The starting design is a 63-residue minibinder aimed at a histidine kinase from Actinomycetes. Every structure and outcome here is a computer prediction, untested by experiment.

Target: MEPAPGLERLAELVDRFAGGDVEITLRREGEPDGVSPVVGLAVYRIVQEALTNVVKHSGARHAAVSVVRRDGRLTVEVVDDGPSATPPASGGFGPAGMRERAAAAGGRIDYGPLPGGGYRVRAELPARGDNGGERP

Starting design: LPRFSKATREHVRTLYKIGLRNRTGSDDISDAELDAVVDRILAGVTEASLPYLTEPVNEYRDQ

Predicted starting complex, target first:
């Protein structure tokens, strides 16, 4: 789906969450091209869900988003400084939703509280034709 | 690799503030102090180690 969001829309996404009480930065590194539409959508949705949790549930004042493409992999991280004891979102958002998005792109995701506070979401996705499932 | 992008500098500033608030409960630091800390952090980073700037920076971990 060409209208579906991908890596090129991440700055716009981050801007929608920035400008409130949370300072959010986005760092992108590596080749801007060569990411499949499926992977690009997965990154967008993972970042979207992670930032929703930051803004709505974490009590964070800062979040850092990084998207690094290297060696045929795309690593996405969102870290924040919110209190880690925030209850799960009442809207049913949870780890399974993000895990399903990563799996659909042929990747995996880890998340949890950081030592000392804050939260980290980290996904690794295939960037291009490496070990991803291929569907005609 | 003598230069880091503005985006990289902003990212490291944010990672430091995250670490600071997680350790102390406060992100109270002046821009001048923050810039000095970020300069020190980036001075210790090579292009090979740059991709690993994905965790909050903790100046208490210099032990």
């Amino acid at each position: 789906m060409e209208p579906a969001p991908g890596l090129e829309r991440l700055a716009e996404l981050v801007d929608r969450f920035a400008g409130g009480d949370v300072e959010i930065t986005l760092r992108r590194e590596g080749e801007p091209d060569g990411v499949s539409p499926v992977v690009g959508l997965a990154v967008y949705r993972i970042v979207q869900e992670a930032l929703t949790n930051v803004v709505k549930h974490s009590g964070a004042r800062h979040a850092a988003v990084s998207v690094v493409r290297r060696d045929g992999r795309l690593t996405v991280e969102v870290v924040d400084d919110g209190p880690s004891a925030t209850p799960p979102a009442s809207g049913g958002f949870g780890p399974a939703g993000m895990r399903e998005r990563a799996a659909a792109a042929g990747g995996r995701i880890d998340y949890g509280p950081l030592p000392g506070g804050g939260y980290r979401v980290r996904a690794e996705l295939p960037a291009r034709g490496d070990n991803g499932g291929e569907r005609p | 690799l003598p230069r880091f992008s503005k985006a990289t500098r902003e990212h490291v500033r944010t990672l430091y503030k995250i670490g600071l608030r997680n350790r102390t409960g406060s992100d109270d630091i002046s821009d001048a102090e923050l810039d000095a800390v970020v300069d020190r952090i980036l001075a210790g980073v090579t292009e090979a180690s740059l991709p690993y700037l994905t965790e909050p920076v903790n100046e208490y971990r210099d032990q």

The binder lays its first helix across the target's strands. Binder H11, T14, L15 and I18 cover the surface around target A64, while binder R21 and N22 reach the loops holding target D81 and G117. A later loop and the third helix, from binder L50 to P56, meet target R27, R70, E77, L114 and R120. Mutations always refer to the binder.

## Variant 1

Problem: Is a gain, a loss or no change predicted from K17L/N22R/L50E?

Solution: A large predicted loss. In the starting design, K17 forms a salt bridge with target E23, N22 hydrogen-bonds to the backbone of target G117, and the L50 backbone bonds to target R27. The variant has no reliable pose, so its new contacts are unknown and no single mutation can be blamed.

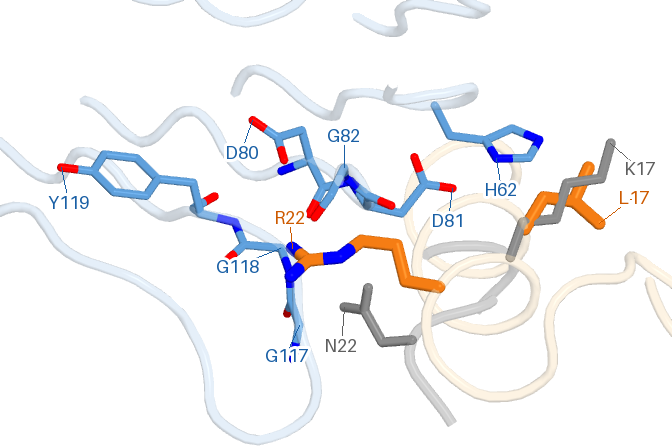
N22R and K17L are overlaid on the earlier pose near target H62, D81 and G117, with old side chains gray, new ones orange and target residues blue. Each close-up shows one of several predicted models, with close polar atoms joined by dashes; some don't hold up in repeat predictions, and the text doesn't count them.

## Variant 2

Problem: Is the K17L/L50E variant predicted to bind more tightly than the starting design?

Solution: No; predicted binding is weaker. Leucine cannot keep the salt bridge to target E23, and glutamate adds charge to a binder loop, but the placement is too uncertain to judge either. The drop is smaller than before, suggesting that N22R adds to the damage in that particular combination.

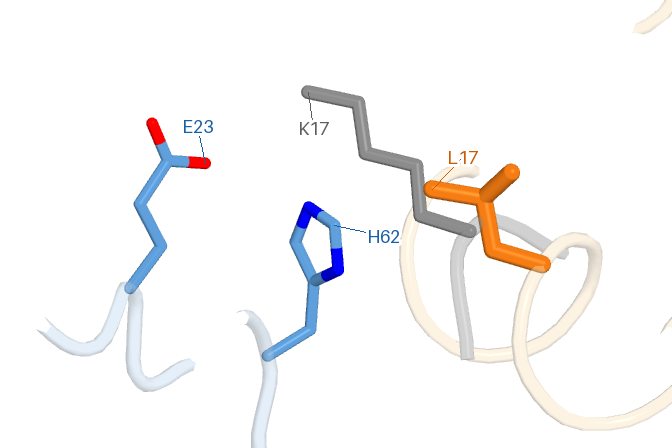
K17L is shown beside target E23 and H62.

## Variant 3

Problem: If the starting design acquires K17R/P51G, which way is binding expected to move?

Solution: Downward, most likely. Arginine keeps the positive charge that pairs with target E23, whereas glycine removes the proline ring resting on target R70. A floppier binder loop may be the cost, though no dependable pose confirms this.

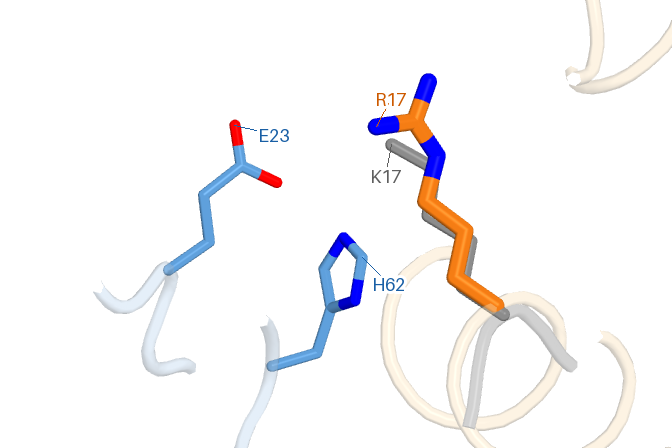
K17R appears with target E23 and H62.

## Variant 4

Problem: What is the predicted net effect of L15F/I18K/R21H on binding?

Solution: A large predicted net loss, with no trustworthy pose. L15 sits on target A64, I18 nestles among target H62, A63, V79, D80 and D81, and R21 forms a salt bridge with that same D81. A bulkier ring, a charge in a packed site and a shorter, mostly neutral histidine could each upset this patch.

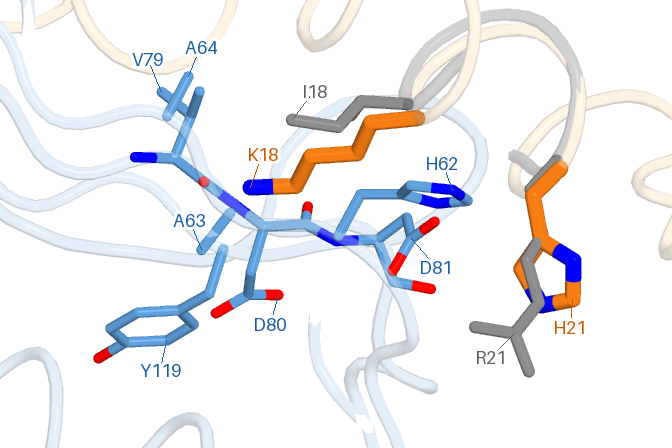
I18K and R21H are overlaid on the earlier pose near target H62, V79 and D81.

## Variant 5

Problem: Is T14S/L15V predicted to disrupt association with the target?

Solution: Yes, severely, and the modelled placement becomes uncertain. T14 hydrogen-bonds to target T25 and shares the surface of target A64 with L15. Serine keeps a hydroxyl, but both replacements are smaller and may leave the tiny alanine poorly covered. Valine also suits a helix less well than leucine.

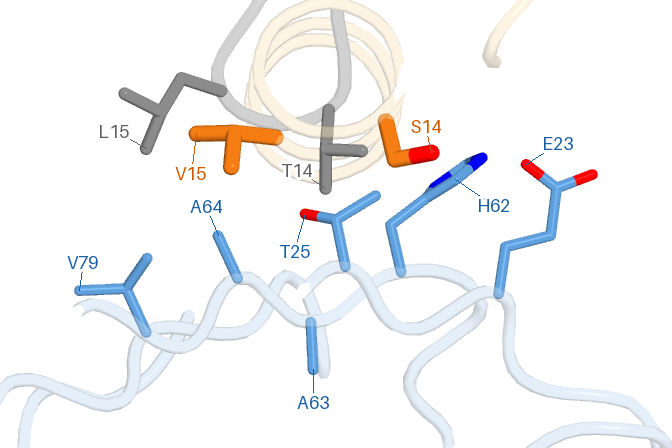
L15V and T14S are overlaid on the earlier pose around target T25, A64 and V79.

## Variant 6

Problem: Is T14K/N22Q/V45A a predicted upgrade?

Solution: No, a steep predicted downgrade without a settled pose. Lysine replaces the compact T14 that bonds to target T25, and glutamine lengthens the side chain that bonds to target G117. V45, in a binder loop, has no lasting target contact. A poor fit at position 14 is plausible but not isolated.

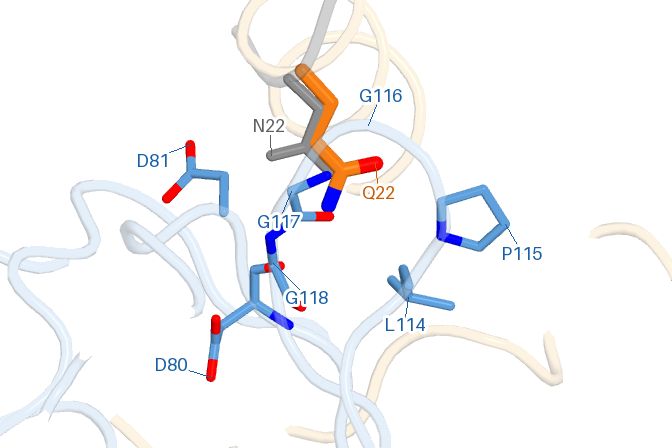
N22Q is overlaid on the earlier pose near target D81 and G117.

## Variant 7

Problem: Does H11L/K17R bring a predicted gain, loss or no change?

Solution: A large predicted loss, again lacking a credible pose. H11 lies against target R27, A64 and S66, a partly polar patch that may suit a flat, polar ring better than leucine. K17R keeps its charge near target E23, but could also contribute. The starting design remains the best design so far.

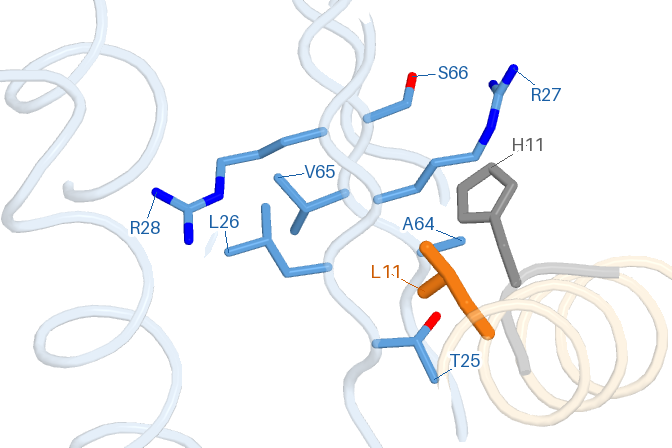
H11L is overlaid on the earlier pose among target R27, A64 and S66.

## Variant 8

Problem: Is the Y52N/R61L variant expected to bind more tightly than the best design so far?

Solution: Yes, much more tightly in the prediction. Y52 has no steady target contact, while the smaller N52 hydrogen-bonds to target R122. Binder position 61, in the third helix, stays off the interface with either residue.

Elsewhere, binder S5 gains a hydrogen bond to target E29 and binder T8 bonds to target R27 and E29, while binder E55 loses its salt bridge to target R120. This suggests that the binder settles differently, though the two mutations cannot be credited separately. Both are carried forward.

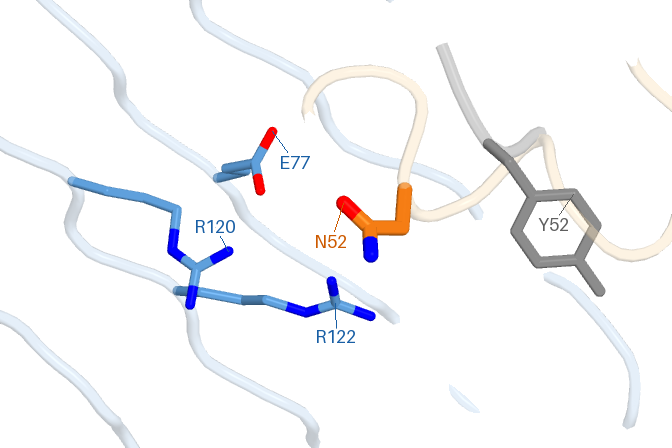
Y52N is shown with target E77, R120 and R122.

## Variant 9

Problem: If the best design so far takes on H11N/N52A, where is binding expected to go?

Solution: Sharply downward, most likely. Alanine cannot make the side-chain bond from N52 to target R122, and asparagine offers less surface than H11 to target R27, A64 and S66. Either could matter, as no reliable pose emerges.

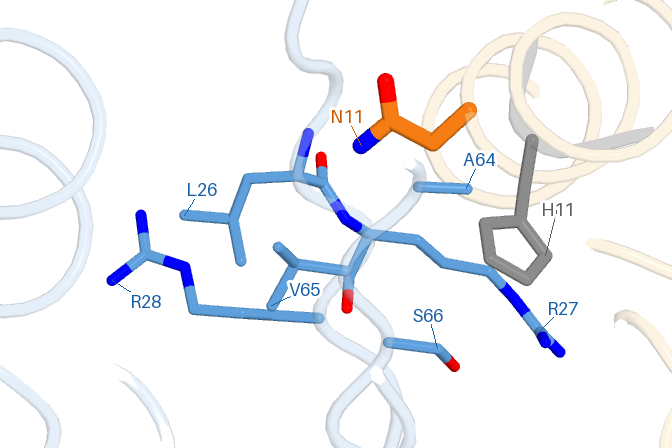
H11N is overlaid on the earlier pose near target R27, A64 and S66.

## Variant 10

Problem: What net change in binding is predicted for K17E/P51Y?

Solution: A predicted net loss. E17 still touches target H62, but puts a negative charge near target E23. P51 fits against target V68, R70 and T75; tyrosine gives up T75 and bonds through its backbone to target R122, while binder N52 loses its bond to that arginine. Repulsion and a rearranged loop are both plausible costs.

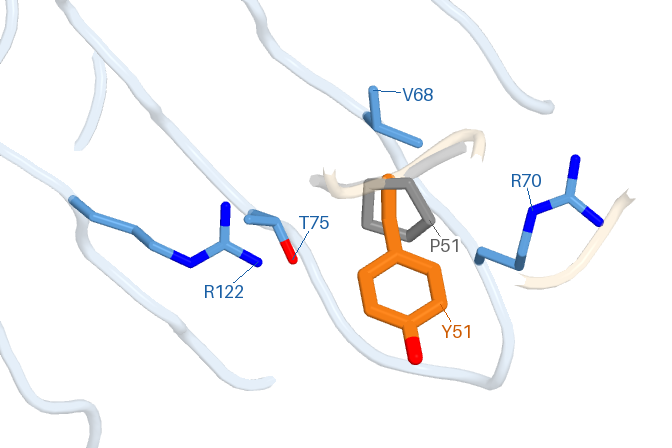
P51Y appears beside target V68, R70, T75 and R122.

## Variant 11

Problem: Is E47W/P51Y expected to disrupt the complex?

Solution: Yes, predicted association weakens. Tryptophan trades the salt bridge from E47 to target R70 for a backbone hydrogen bond. Y51 retains only target V68 of proline's three packing partners, and its backbone again bonds to target R122 while binder N52 lets go. The repeat hints that tyrosine fits this loop poorly, although it is never tried alone.

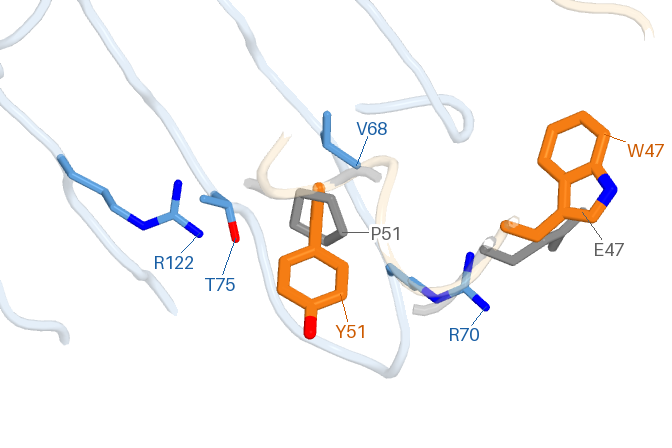
P51Y and E47W are shown with target V68, R70, T75 and R122.

## Variant 12

Problem: Do the predictions make R21E/T54N/N58G an upgrade?

Solution: No, a major predicted downgrade with no convincing pose. R21 forms a salt bridge with target D81 and bonds to its backbone, so glutamate would probably be repelled there, despite the nearby target R61. The variant also alters T54, which hydrogen-bonds to target E77, and swaps N58, which only grazes target L114, for a glycine that may loosen the third helix.

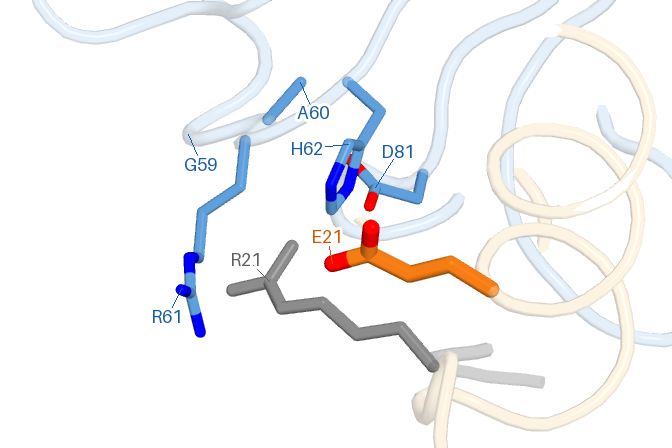
R21E is overlaid on the earlier pose near target G59, R61 and D81.

## Variant 13

Problem: Gain, loss or no change: what is predicted for L15N/N52Q?

Solution: A large predicted loss, and the placement is unresolved. L15 covers target A64 and V79, a nonpolar patch that offers little to asparagine's amide. Glutamine keeps the chemistry of N52, but its extra length may misalign the bond to target R122.

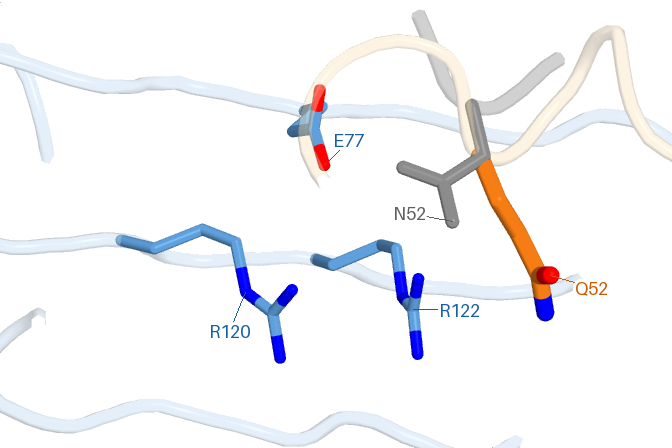
N52Q is shown near target E77, R120 and R122.

## Variant 14

Problem: Is I18L/R23L predicted to bind more tightly than the best design so far?

Solution: No; predicted binding is far weaker, with no firm pose. I18 fills the space by target H62, A63, V79, D80 and D81, while R23 merely brushes target G116. Leucine is as large as isoleucine but branches differently, so shape may matter at position 18. An effect of R23L cannot be excluded.

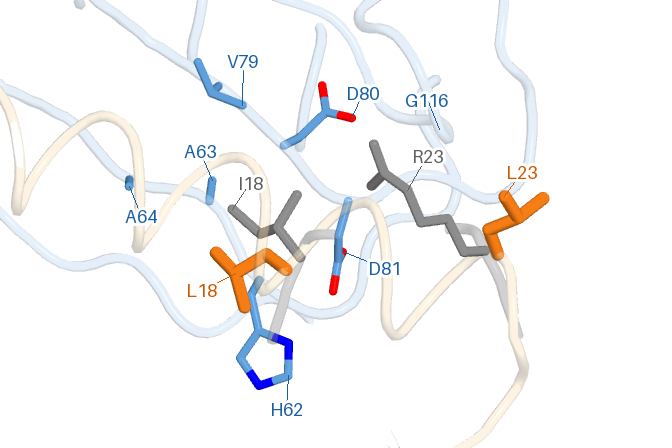
I18L and R23L appear with target H62, V79, D81 and G116.

## Variant 15

Problem: Should the best design so far acquire K17L/N22R, which way would predicted binding move?

Solution: Upward, most likely. L17 rests on target H62, as lysine does. R22 gives up asparagine's hydrogen bond to target G117, but keeps contact with target D81 and G117 and extends to G118.

This pair, together with L50E, fares badly on the starting design. In the present background K17 no longer bridges to target E23, which may make it cheaper to replace. Both mutations are kept.

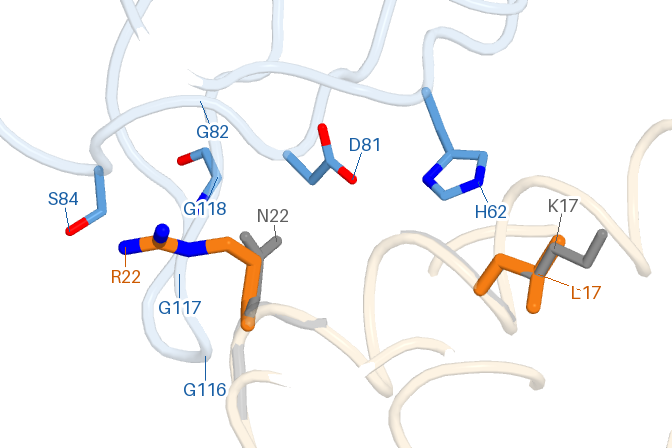
N22R and K17L are shown with target H62, D81, G117 and G118.

## Variant 16

Problem: What is the expected net effect of R22M/L50E/E59R?

Solution: A predicted net gain in binding. M22 lies on target D81, G117 and G118 just as arginine does, suggesting that reach matters more than charge. E50 keeps the backbone bond to target R27 and adds a salt bridge to target R70. Binder position 59 makes no steady contact before or after.

Binder T8 now packs against target R27 while binder A7 no longer does, the binder A48 backbone bonds to that arginine, and binder E47 leans on target R70. The new salt bridge may help here, though L50E appears in two failed variants of the starting design. All three mutations are carried forward.

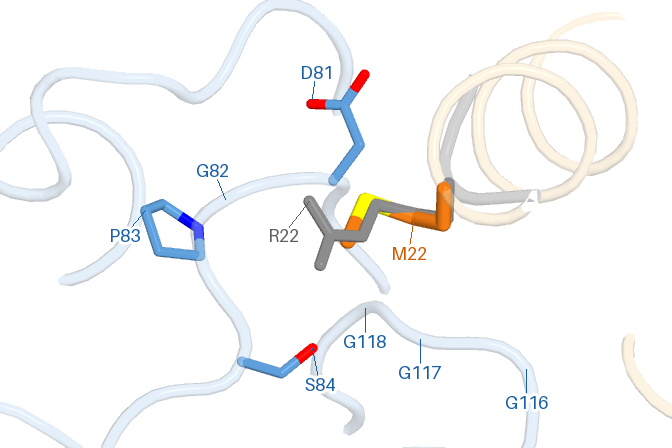
R22M appears beside target D81, G117 and G118.

## Variant 17

Problem: Is H11F/T14G predicted to disrupt the binder's hold on the target?

Solution: Yes, predicted association is weakened. F11 keeps histidine's contacts with target R27, A64 and S66 and adds V65. G14, however, loses the hydrogen bond to target T25 and scarcely reaches A64. Glycine, which also destabilizes helices, is the likelier culprit, but the pair is not separated.

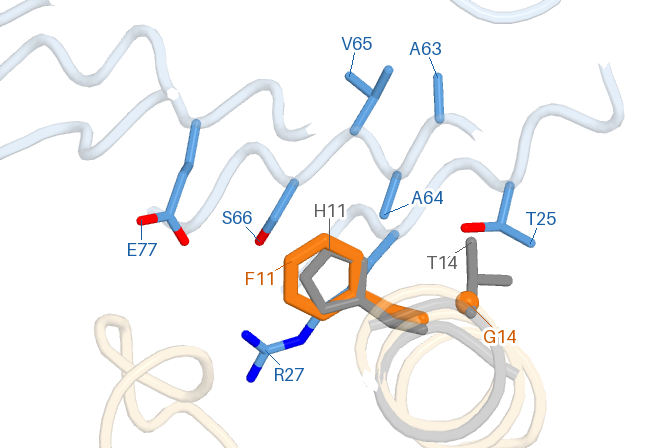
H11F and T14G are shown with target T25, R27, A64 and S66.

## The resulting design

The best design overall is variant 16, which differs from the start by K17L/N22M/L50E/Y52N/E59R/R61L. It has a confidently modelled interface and is predicted to bind far better than the starting design.

Final design: LPRFSKATREHVRTLYLIGLRMRTGSDDISDAELDAVVDRILAGVTEASEPNLTEPVNRYLDQ

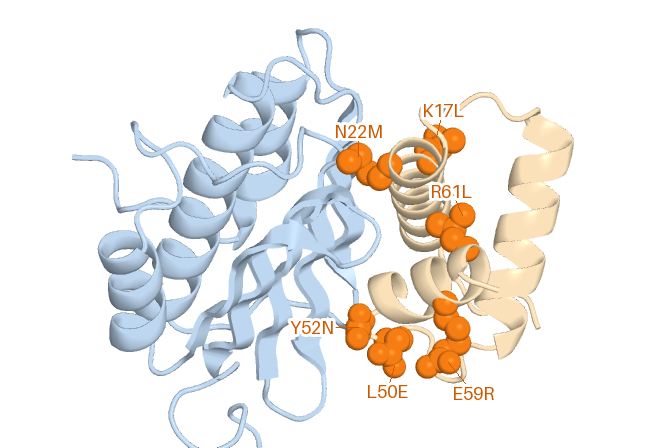
The whole final complex shows the target in pale blue, the binder in pale orange and the side chains changed from the start as orange spheres.

## What this target wants

The predictions favor a first helix fitted closely to the target's strands: a ring at binder position 11, threonine at 14 to bond with target T25, leucine at 15 over target A64 and V79, and isoleucine at 18. Binder R21 pairs with target D81, supported by a long side chain at 22 against target G117 and G118 and leucine at 17 on target H62.

Around this core, they favor small hydroxyl side chains at binder 5 and 8 for target E29 and R27, and at 54 for target E77. Binder D27 pairs with target R61. In the later binder loop, glutamate at 50 meets target R70 and proline at 51 sits on target V68 and T75. Asparagine at 52 accompanies the largest predicted gain, though its bond to target R122 is not evident in the final model.

The predictions discourage shrinking binder positions 14 and 15, reshaping 18, placing negative charge at 17 or 21, and replacing P51 with glycine or tyrosine. These lessons come from combined mutations, and a change that fails in one background can be part of a predicted gain in another.